The target is BH0695 protein from the Terrabacteria group; the sequence shown may be a single domain of it.

Target sequence: MANSMIFKAEGNQLIAERVFDAPRELVFKMFTEAEHLKNWWGPRGWDLTVCNIDFRPGGSWHFCMKCVDENQGDFYGYESWGKALYREIVDGEKIVYVDYFSDSEGNLSEEMPAAEITLTFIDLGGKTKIVNQVEYPSAEELQKGLDMGMEQGFTETWDRLVEYLQDIQ

Starting binder sequence: HLSPEELERASEAVLDYLAEIFPGYLKLFIAYVASDPELIKKLAKEVGLTPEDVKEAIKNIREKQSQ

Computed backbone of the complex, before any changes:
């Protein structure tokens, strides 16, 4: 399937790649506006209930993911707050940001580990490849994340992006 | 049932482990792990807690943090 994920570790670097059946401008836009992010971001059963985004270098994305799946019992209604700080944006081509823990007021926990995430958008003639890169402290820590279901978590979230892109085109 | 102090330690242990193995997309993966009973069991083994205590620890991870 043109929509399958390629998910690999190269030393201490996580690389997740996927081709989307949409033009690069549209795919990039899915990451830049709250009206889009609220429709696809998150694992299945979790939705963004807050999505405040200032999409520029030095800007931020403050969000709340809420479990809306009654079948998850213990976690139904649980809210998880986060905030990303944008480092670099190349319009239509690249987004670099750092994910942090945050409270509902947008206060960051700078004491928590945080990694810089690079998203690259590659034009494939009417389709778009996203390359997501995260550098880990070591190959050992990356392997532990892989063993804790990292690929499936990415797959669920990017499957929702595929579905949303199909709905709006 | 964990005391408040024990619950706070459990939450720190769980969060420290998850932050080490998911330094990017941490909030996404906390939600994913919470959604999967088998991952909860696996996490419990890694941090030396019961699955029930891990669930409580995850729910107790405090959103209120500052420098």
């Amino acid at each position: 399937m043109a929509n399958s994920m390629i998910f690999k570790a190269e030393g201490n670097q996580l690389i997740a790649e996927r081709v989307f059946d949409a033009p690069r401008e549209l795919v990039f836009k899915m990451f830049t506006e709250a009206e889009h992010l609220k429709n696809w971001w998150g694992p299945r059963g979790w939705d963004l209930t807050v999505c405040n985004i200032d999409f520029r270098p030095g800007g931020s994305w403050h969000f709340c993911m809420k479990c809306v799946d009654e079948n998850q019992g213990d976690f139904y209604g649980y809210e998880s707050w986060g905030k990303a700080l944008y480092r670099e944006i190349v319009d239509g081509e690249k987004i670099v940001y750092v994910d942090y823990f945050s409270d509902s007021e947008g206060n960051l926990s700078e004491e928590m580990p945080a990694a810089e995430i690079t998203l690259t958008f590659i034009d494939l003639g009417g389709k778009t490849k996203i390359v997501n890169q995260v550098e880990y402290p070591s190959a050992e820590e990356l392997q532990k994340g892989l063993d804790m279901g990292m690929e499936q978590g990415f797959t669920e979230t990017w499957d929702r992006l595929v579905e949303y892109l199909q709905d709006i085109q | 049932h964990l005391s408040p102090e024990e619950l706070e330690r459990a939450s720190e242990a769980v969060l420290d482990y998850l932050a080490e193995i998911f330094p990017g997309y941490l909030k996404l993966f906390i939600a994913y792990v919470a959604s999967d009973p088998e991952l909860i069991k696996k996490l419990a083994k890694e941090v030396g807690l019961t699955p029930e205590d891990v669930k409580e620890a995850i729910k107790n991870i405090r959103e209120k943090q500052s420098q």

Structures and binding outcomes alike are computed: each verdict rests on scores for modelled interfaces, not on measurement.

## Trial 1: D36->K

D36 lay in the loop between the binder's second and third helices and made no lasting contact with the target. What D36->K did to binding, by prediction, was strengthen it, and the replacement was carried forward. K36 formed a salt bridge with E156 on a target helix, while binder L28 lost its contact with G42. The likely reason is charge: a lysine can pair with this glutamate, whereas an aspartate could not.

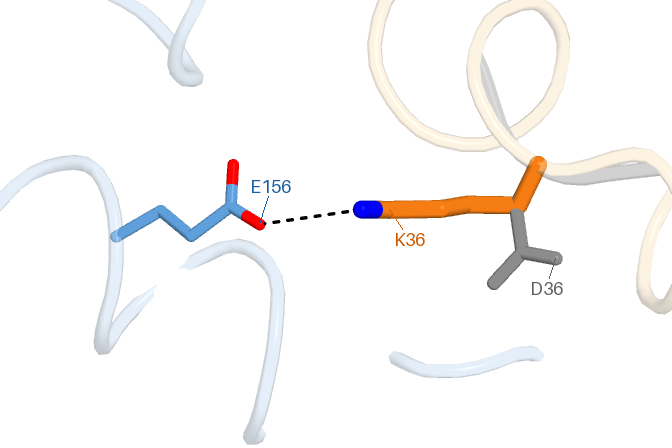
Close-up of D36->K beside target residue E156, with the old side chain in gray, the new one in orange and the target in blue. Each close-up shows one of several predicted models, with close polar atoms joined by dashes; a bond that most other predictions lack is treated as absent in the text.

## Trial 2: Y32->F

Y32, in the binder's second helix, lay against P43, G149, Q152, G153 and E156 of the target. With Y32->F in place, the binder's engagement with the target was predicted to be preserved, so the current lead stood. F32 kept all five contacts, though binder L43 lost its touch on M148. The ring probably matters more here than the hydroxyl, which made no listed hydrogen bond.

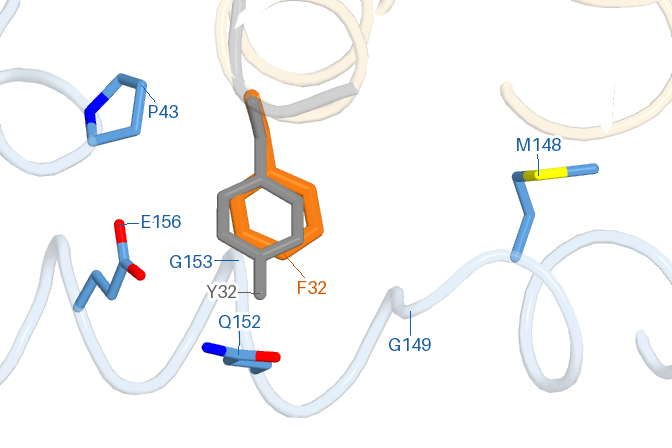
Close-up of Y32->F among target residues P43, M148, G149, Q152, G153 and E156.

## Trial 3: I21->R and L26->Y

Two replacements came together. I21, in the first helix, touched K144, G145 and M148 of the target, and its backbone hydrogen-bonded to Y136. L26, in the second helix, made a backbone hydrogen bond to D99. Incorporating both was predicted to reduce affinity sharply, and the current lead stood. The model gave no reliable placement for the variant, so its new contacts cannot be read. Arginine near the like-charged K144 may have been unfavorable, but the pair cannot be separated.

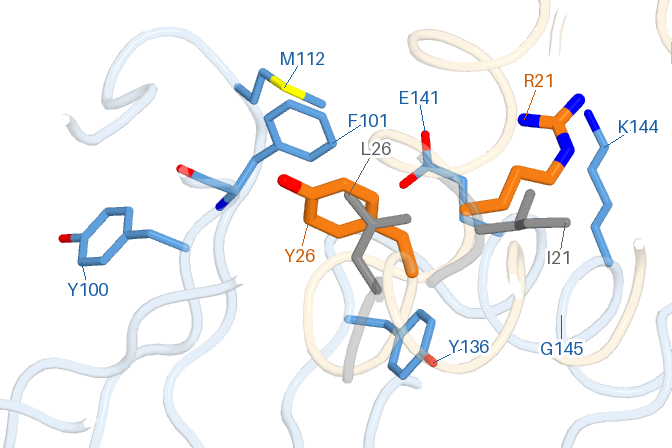
Close-up of I21->R and L26->Y, laid onto the earlier design's pose, near target residues Y100, F101, M112, Y136, E141, K144 and G145.

## Trial 4: G24->S and K59->E

G24, in the loop after the first helix, made only slight contact with D99, A115, I117 and V134 of the target. K59, in the fourth helix, rested on F75. For the binder in complex with the target, this double variant was a predicted affinity-reducing change, and it was not kept. S24 touched V134, and E59 met F75 and Y78, with a hydrogen bond to Y78. Nearby, P23 lost its backbone pairing with A115. A negative charge near D74 may have hurt, but neither replacement can be blamed alone.

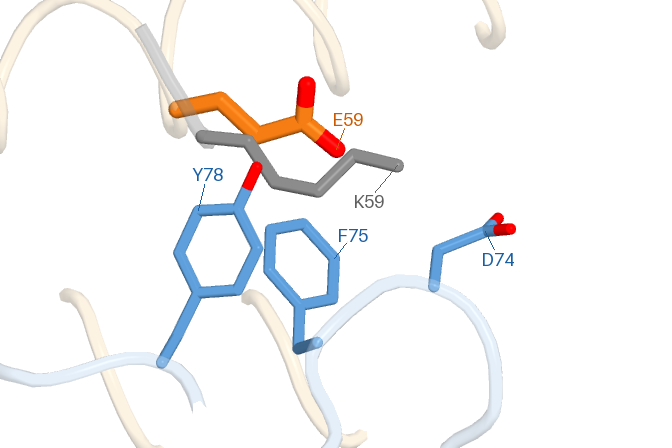
Close-up of K59->E near target residues D74, F75 and Y78.

## Trial 5: K59->R

The same lysine, K59, was replaced on its own, starting again from its contact with F75. In the event of K59->R, affinity for the target was predicted to stay about where it was, and the current lead was unchanged. R59 kept F75 and added a salt bridge with D74. Both side chains are positively charged, which probably explains why the exchange was tolerated.

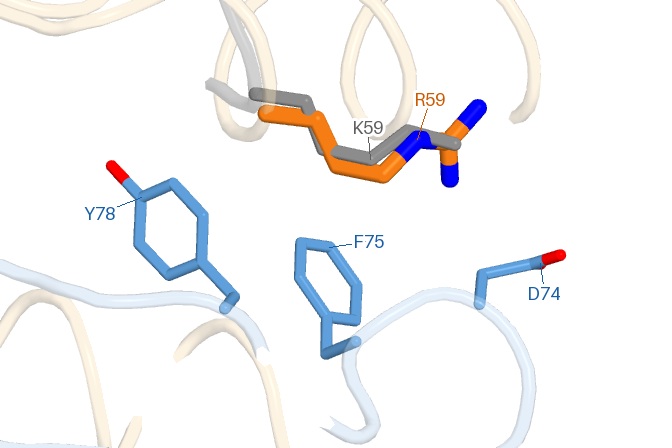
Close-up of K59->R near target residues D74, F75 and Y78.

## Trial 6: L39->V

L39, in the binder's third helix, sat against M148 on a target helix. Predicted affinity for the L39->V variant went down steeply, and the current lead stood. V39 still touched M148, as did binder Y17, but L43 no longer did. Valine is smaller and may fill the space beside the methionine less well, though the contacts alone do not account for so large a drop.

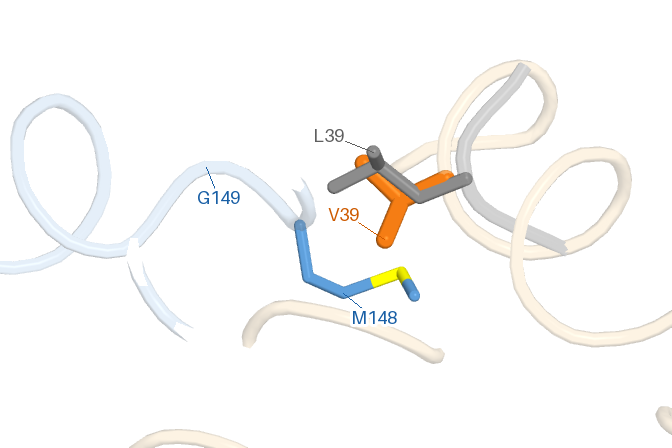
Close-up of L39->V near target residues M148 and G149.

## Trial 7: E20->D

E20, in the first helix, lay against E141 of the target, placing two negative charges close together. What E20->D did to binding, by prediction, was leave it much as it was; the current lead stayed in place. D20 remained near E141 but no longer rested against it. The charge was unchanged, which may be why so little followed.

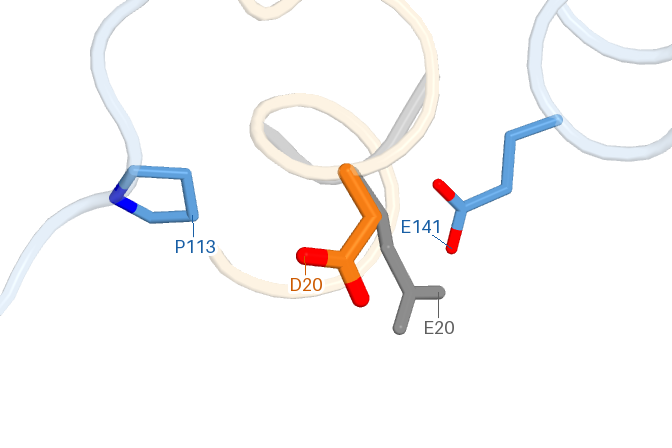
Close-up of E20->D near target residues P113 and E141.

## Trial 8: L43->I

L43, in the third helix, was a second leucine in contact with M148 of the target. With L43->I in place, the binder's engagement with the target was predicted to be impaired, and the replacement was dropped. I43 kept M148, but binder S35 lost its hydrogen bonds to W46 and Q72, retaining only a looser contact with Q72. Those lost polar contacts may have contributed.

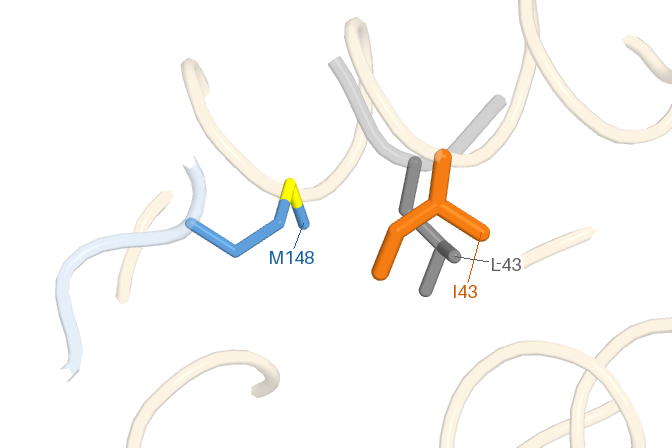
Close-up of L43->I near target residue M148.

## Trial 9: F22->V and I40->M

F22, in the loop after the first helix, covered G145, M148 and M150 of the target. I40, in the third helix, made only marginal contact with F75. Incorporating both replacements was predicted to reduce affinity by a wide margin, and the current lead stood. No trustworthy pose emerged, so there are no new contacts to interpret. Valine offers much less surface than phenylalanine, a possible cause, but this pair does not isolate it.

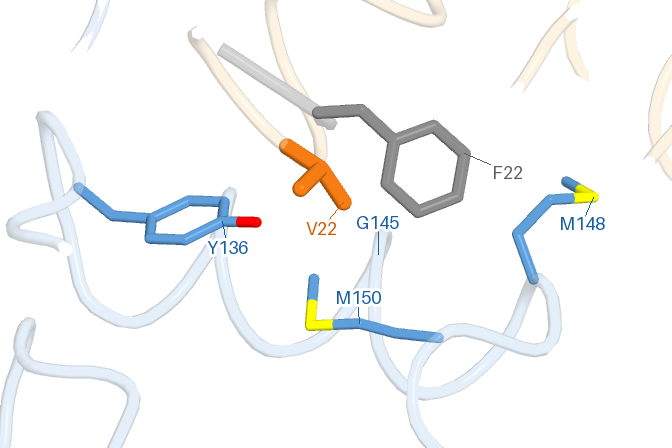
Close-up of F22->V, laid onto the earlier design's pose, near target residues Y136, G145, M148 and M150.

## Trial 10: F22->T

F22 was then replaced alone, again giving up an aromatic ring set against G145, M148 and M150. For the binder in complex with the target, F22->T was a predicted affinity-reducing change, and it was not adopted. T22 reached only M150. P23 lost its contacts with A115, while K27 gained a salt bridge with D99 and F29 shifted toward M148 and G149. The small, partly polar threonine probably covered this greasy patch poorly.

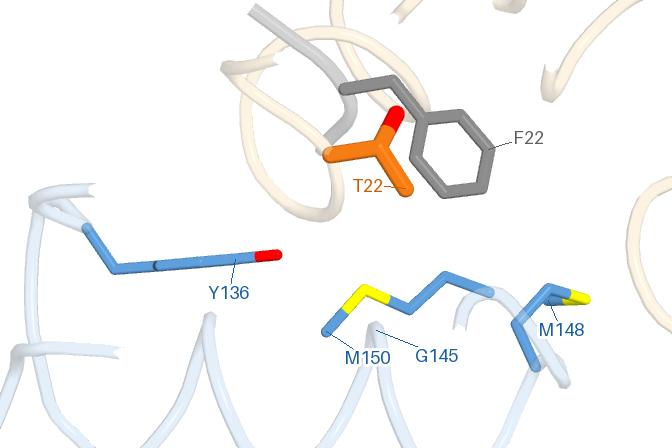
Close-up of F22->T near target residues Y136, G145, M148 and M150.

## Trial 11: K42->Y and L43->I

K42, in the third helix, touched D147 and M148 of the target, and its side chain hydrogen-bonded to the backbone of D147. L43, beside it, touched M148. In the event of both replacements, affinity was predicted to fall heavily, and the current lead stood. Y42 and I43 each kept M148, but the bond to D147 was gone. L43->I had already been unfavorable alone; losing the lysine's hydrogen bond may have added to the harm.

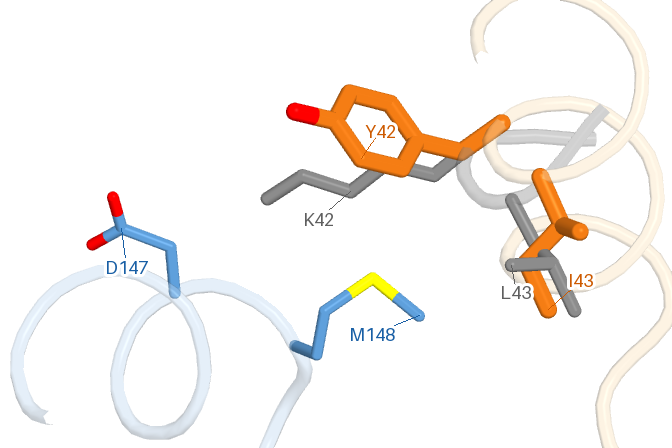
Close-up of K42->Y and L43->I near target residues D147 and M148.

## Trial 12: R62->F

R62, in the binder's fourth helix, had no lasting contact with the target. Predicted affinity for the R62->F variant went up, and it became the current lead. F62 settled against W46, F75, Y78, E79 and S80. K27 also gained a salt bridge with D99, while A31 lost its contact with P43. An aromatic side chain probably suits this patch, which has three aromatic residues of its own.

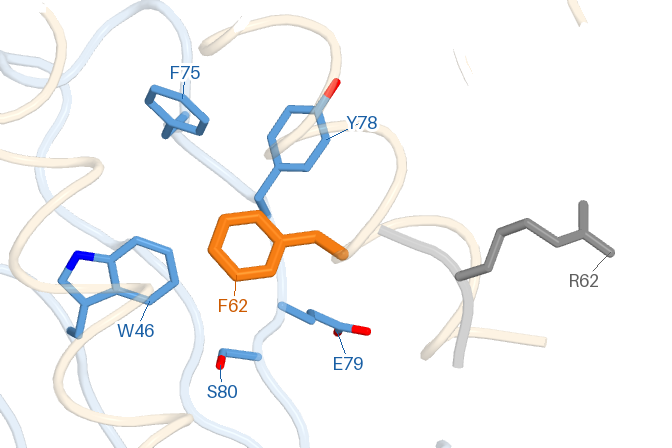
Close-up of R62->F near target residues W46, F75, Y78, E79 and S80, with the old binder laid onto the new pose.

## Trial 13: K27->S and F29->Y

Both residues sat in the second helix. K27 touched F63, W81, G82, Y100 and F101 of the target, formed a salt bridge with D99 and hydrogen-bonded to the backbone of Y100; its own backbone bonded to S80. F29 lay against M150, G153 and F154. What the two replacements did to binding, by prediction, was strengthen it, and both were carried forward. S27 kept only the backbone bond to S80. Y29 kept M150 and G153 and gained a hydrogen bond to the backbone of M150, which may have helped. The shares of the two cannot be told apart, and K27's many lost contacts make the gain hard to explain.

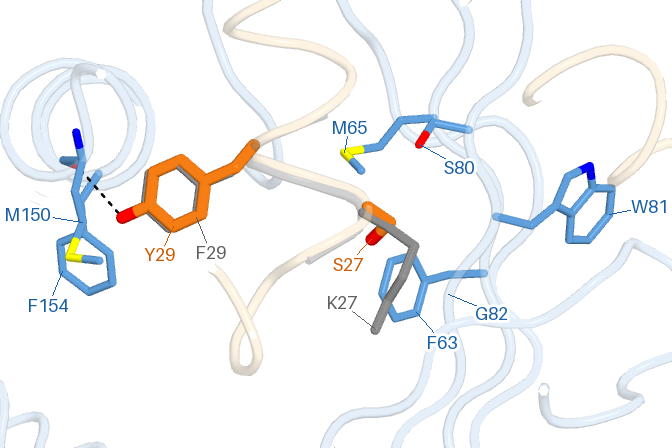
Close-up of K27->S and F29->Y near target residues F63, M65, S80, W81, G82, M150 and F154.

## Trial 14: E20->L and E63->K

E20 again lay close to the like-charged E141 of the target. E63, in the fourth helix, touched Y78 and hydrogen-bonded to it. With both replacements in place, the binder's engagement with the target was predicted to be preserved, and the current lead stood. L20 still touched E141, and K63 still touched Y78 but without the hydrogen bond. Relief of the repulsion may have offset that loss, though the pair leaves this open.

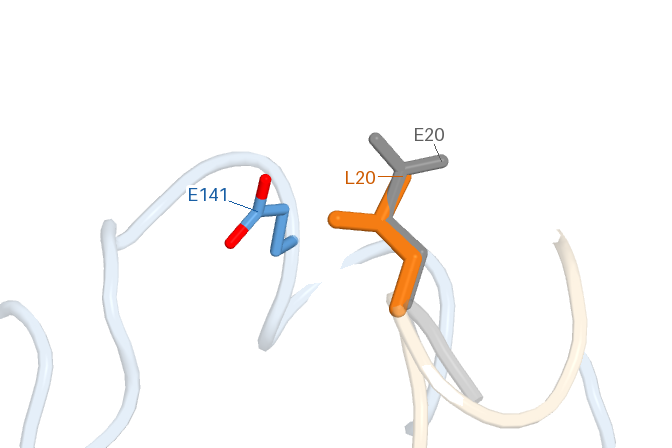
Close-up of E20->L near target residue E141.

## Trial 15: P23->A

P23, in the loop after the first helix, touched P113, A115 and Y136 of the target and paired backbone to backbone with A115. Incorporating P23->A was predicted not to alter affinity appreciably, and the current lead was retained. A23 met Y136 and P137 instead, and neighboring G24 gained a backbone hydrogen bond to Y136. That new bond may have made up for the lost pairing.

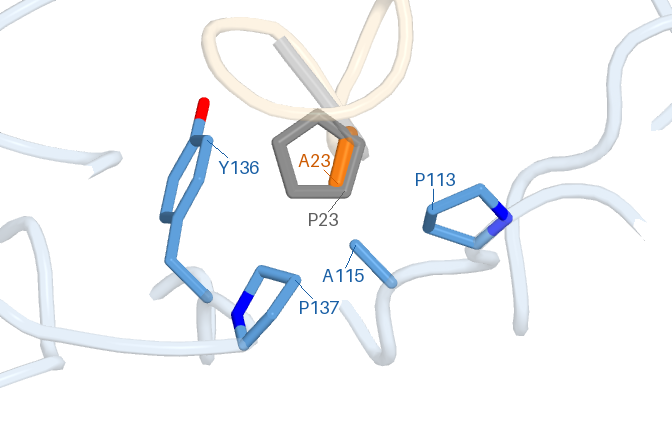
Close-up of P23->A near target residues P113, A115, Y136 and P137.

## Trial 16: Y32->F

This replacement was tried again on the newer lead, where Y32 still touched P43, G149, Q152, G153 and E156. For the binder in complex with the target, Y32->F was once more a predicted affinity-neutral change, and it was not taken up. F32 held all five contacts, although K59 lost its salt bridge with D74. As before, the ring seems to do most of the work.

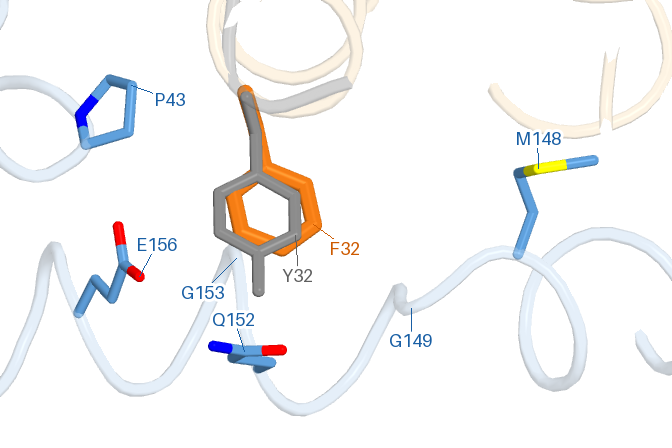
Close-up of Y32->F among target residues P43, M148, G149, Q152, G153 and E156.

## Trial 17: E20->D and Y25->F

E20 was still close to E141 of the target. Y25, in the loop before the second helix, touched W41, I117, N132 and F154, hydrogen-bonded to Y97 and N132, and made a backbone hydrogen bond to D99. In the event of both replacements, affinity was predicted to stay about the same, and the current lead stood. D20 remained near E141. F25 kept W41, I117, F154 and the backbone bond, but lost the bonds to Y97 and N132. The retained aromatic contacts may have carried the position.

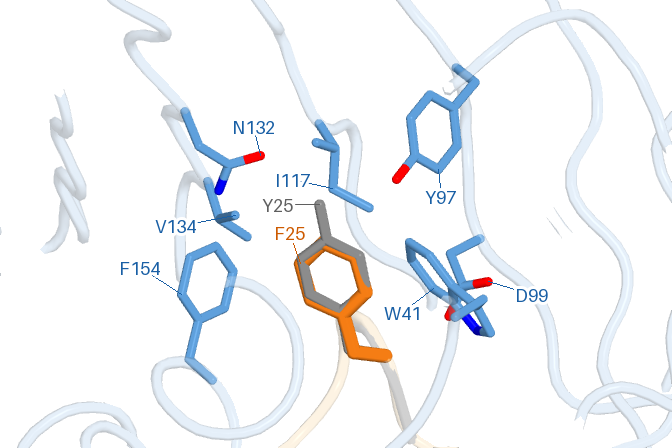
Close-up of Y25->F near target residues W41, Y97, D99, I117, N132, V134 and F154.

## The final design

The best design overall was the one from trial 13, carrying D36->K, R62->F, K27->S and F29->Y. Its predicted binding was far better than that of the starting design, and its modelled interface was confident.

Final binder sequence: HLSPEELERASEAVLDYLAEIFPGYLSLYIAYVASKPELIKKLAKEVGLTPEDVKEAIKNIFEKQSQ

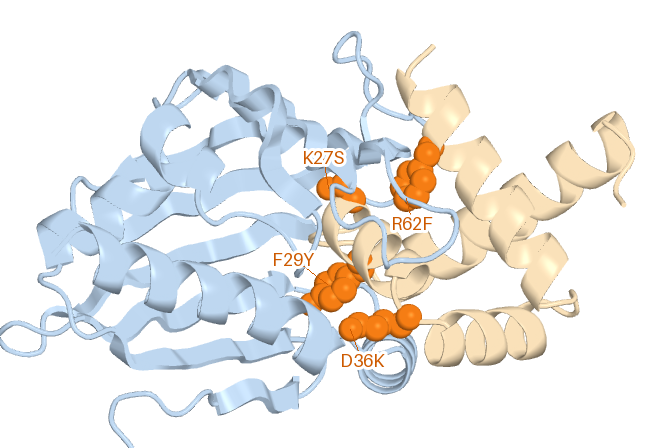
The whole final complex, with the target in pale blue, the binder in pale orange and the side chains that differ from the start as orange spheres.

## What this target wants from a binder

The predictions favor a binder that covers the target's M148 and M150 with well-fitted greasy side chains. Position 22 wants a large aromatic residue, since threonine alone was unfavorable. Positions 39 and 43 want leucine; even valine at 39 or isoleucine at 43 was costly. Position 62 wants an aromatic side chain against W46, F75 and Y78.

Charge helps where it finds its opposite. Position 36 favors lysine facing E156, and position 59 accepts lysine or arginine near D74. An acid at 59 is best avoided, though it was tested only alongside G24->S. Lysine at 42 is worth keeping for its bond to D147, with similar doubt, because its replacement came with L43->I.

Positions 25 and 32 appear to need their rings more than their hydroxyls, although Y25->F was tested only with E20->D. Serine at 27 and tyrosine at 29 are favored as a pair. Positions 20 and 23 tolerated the changes tried, so they offer little leverage. Arginine at 21 together with tyrosine at 26 should be avoided, without certainty about which does the damage.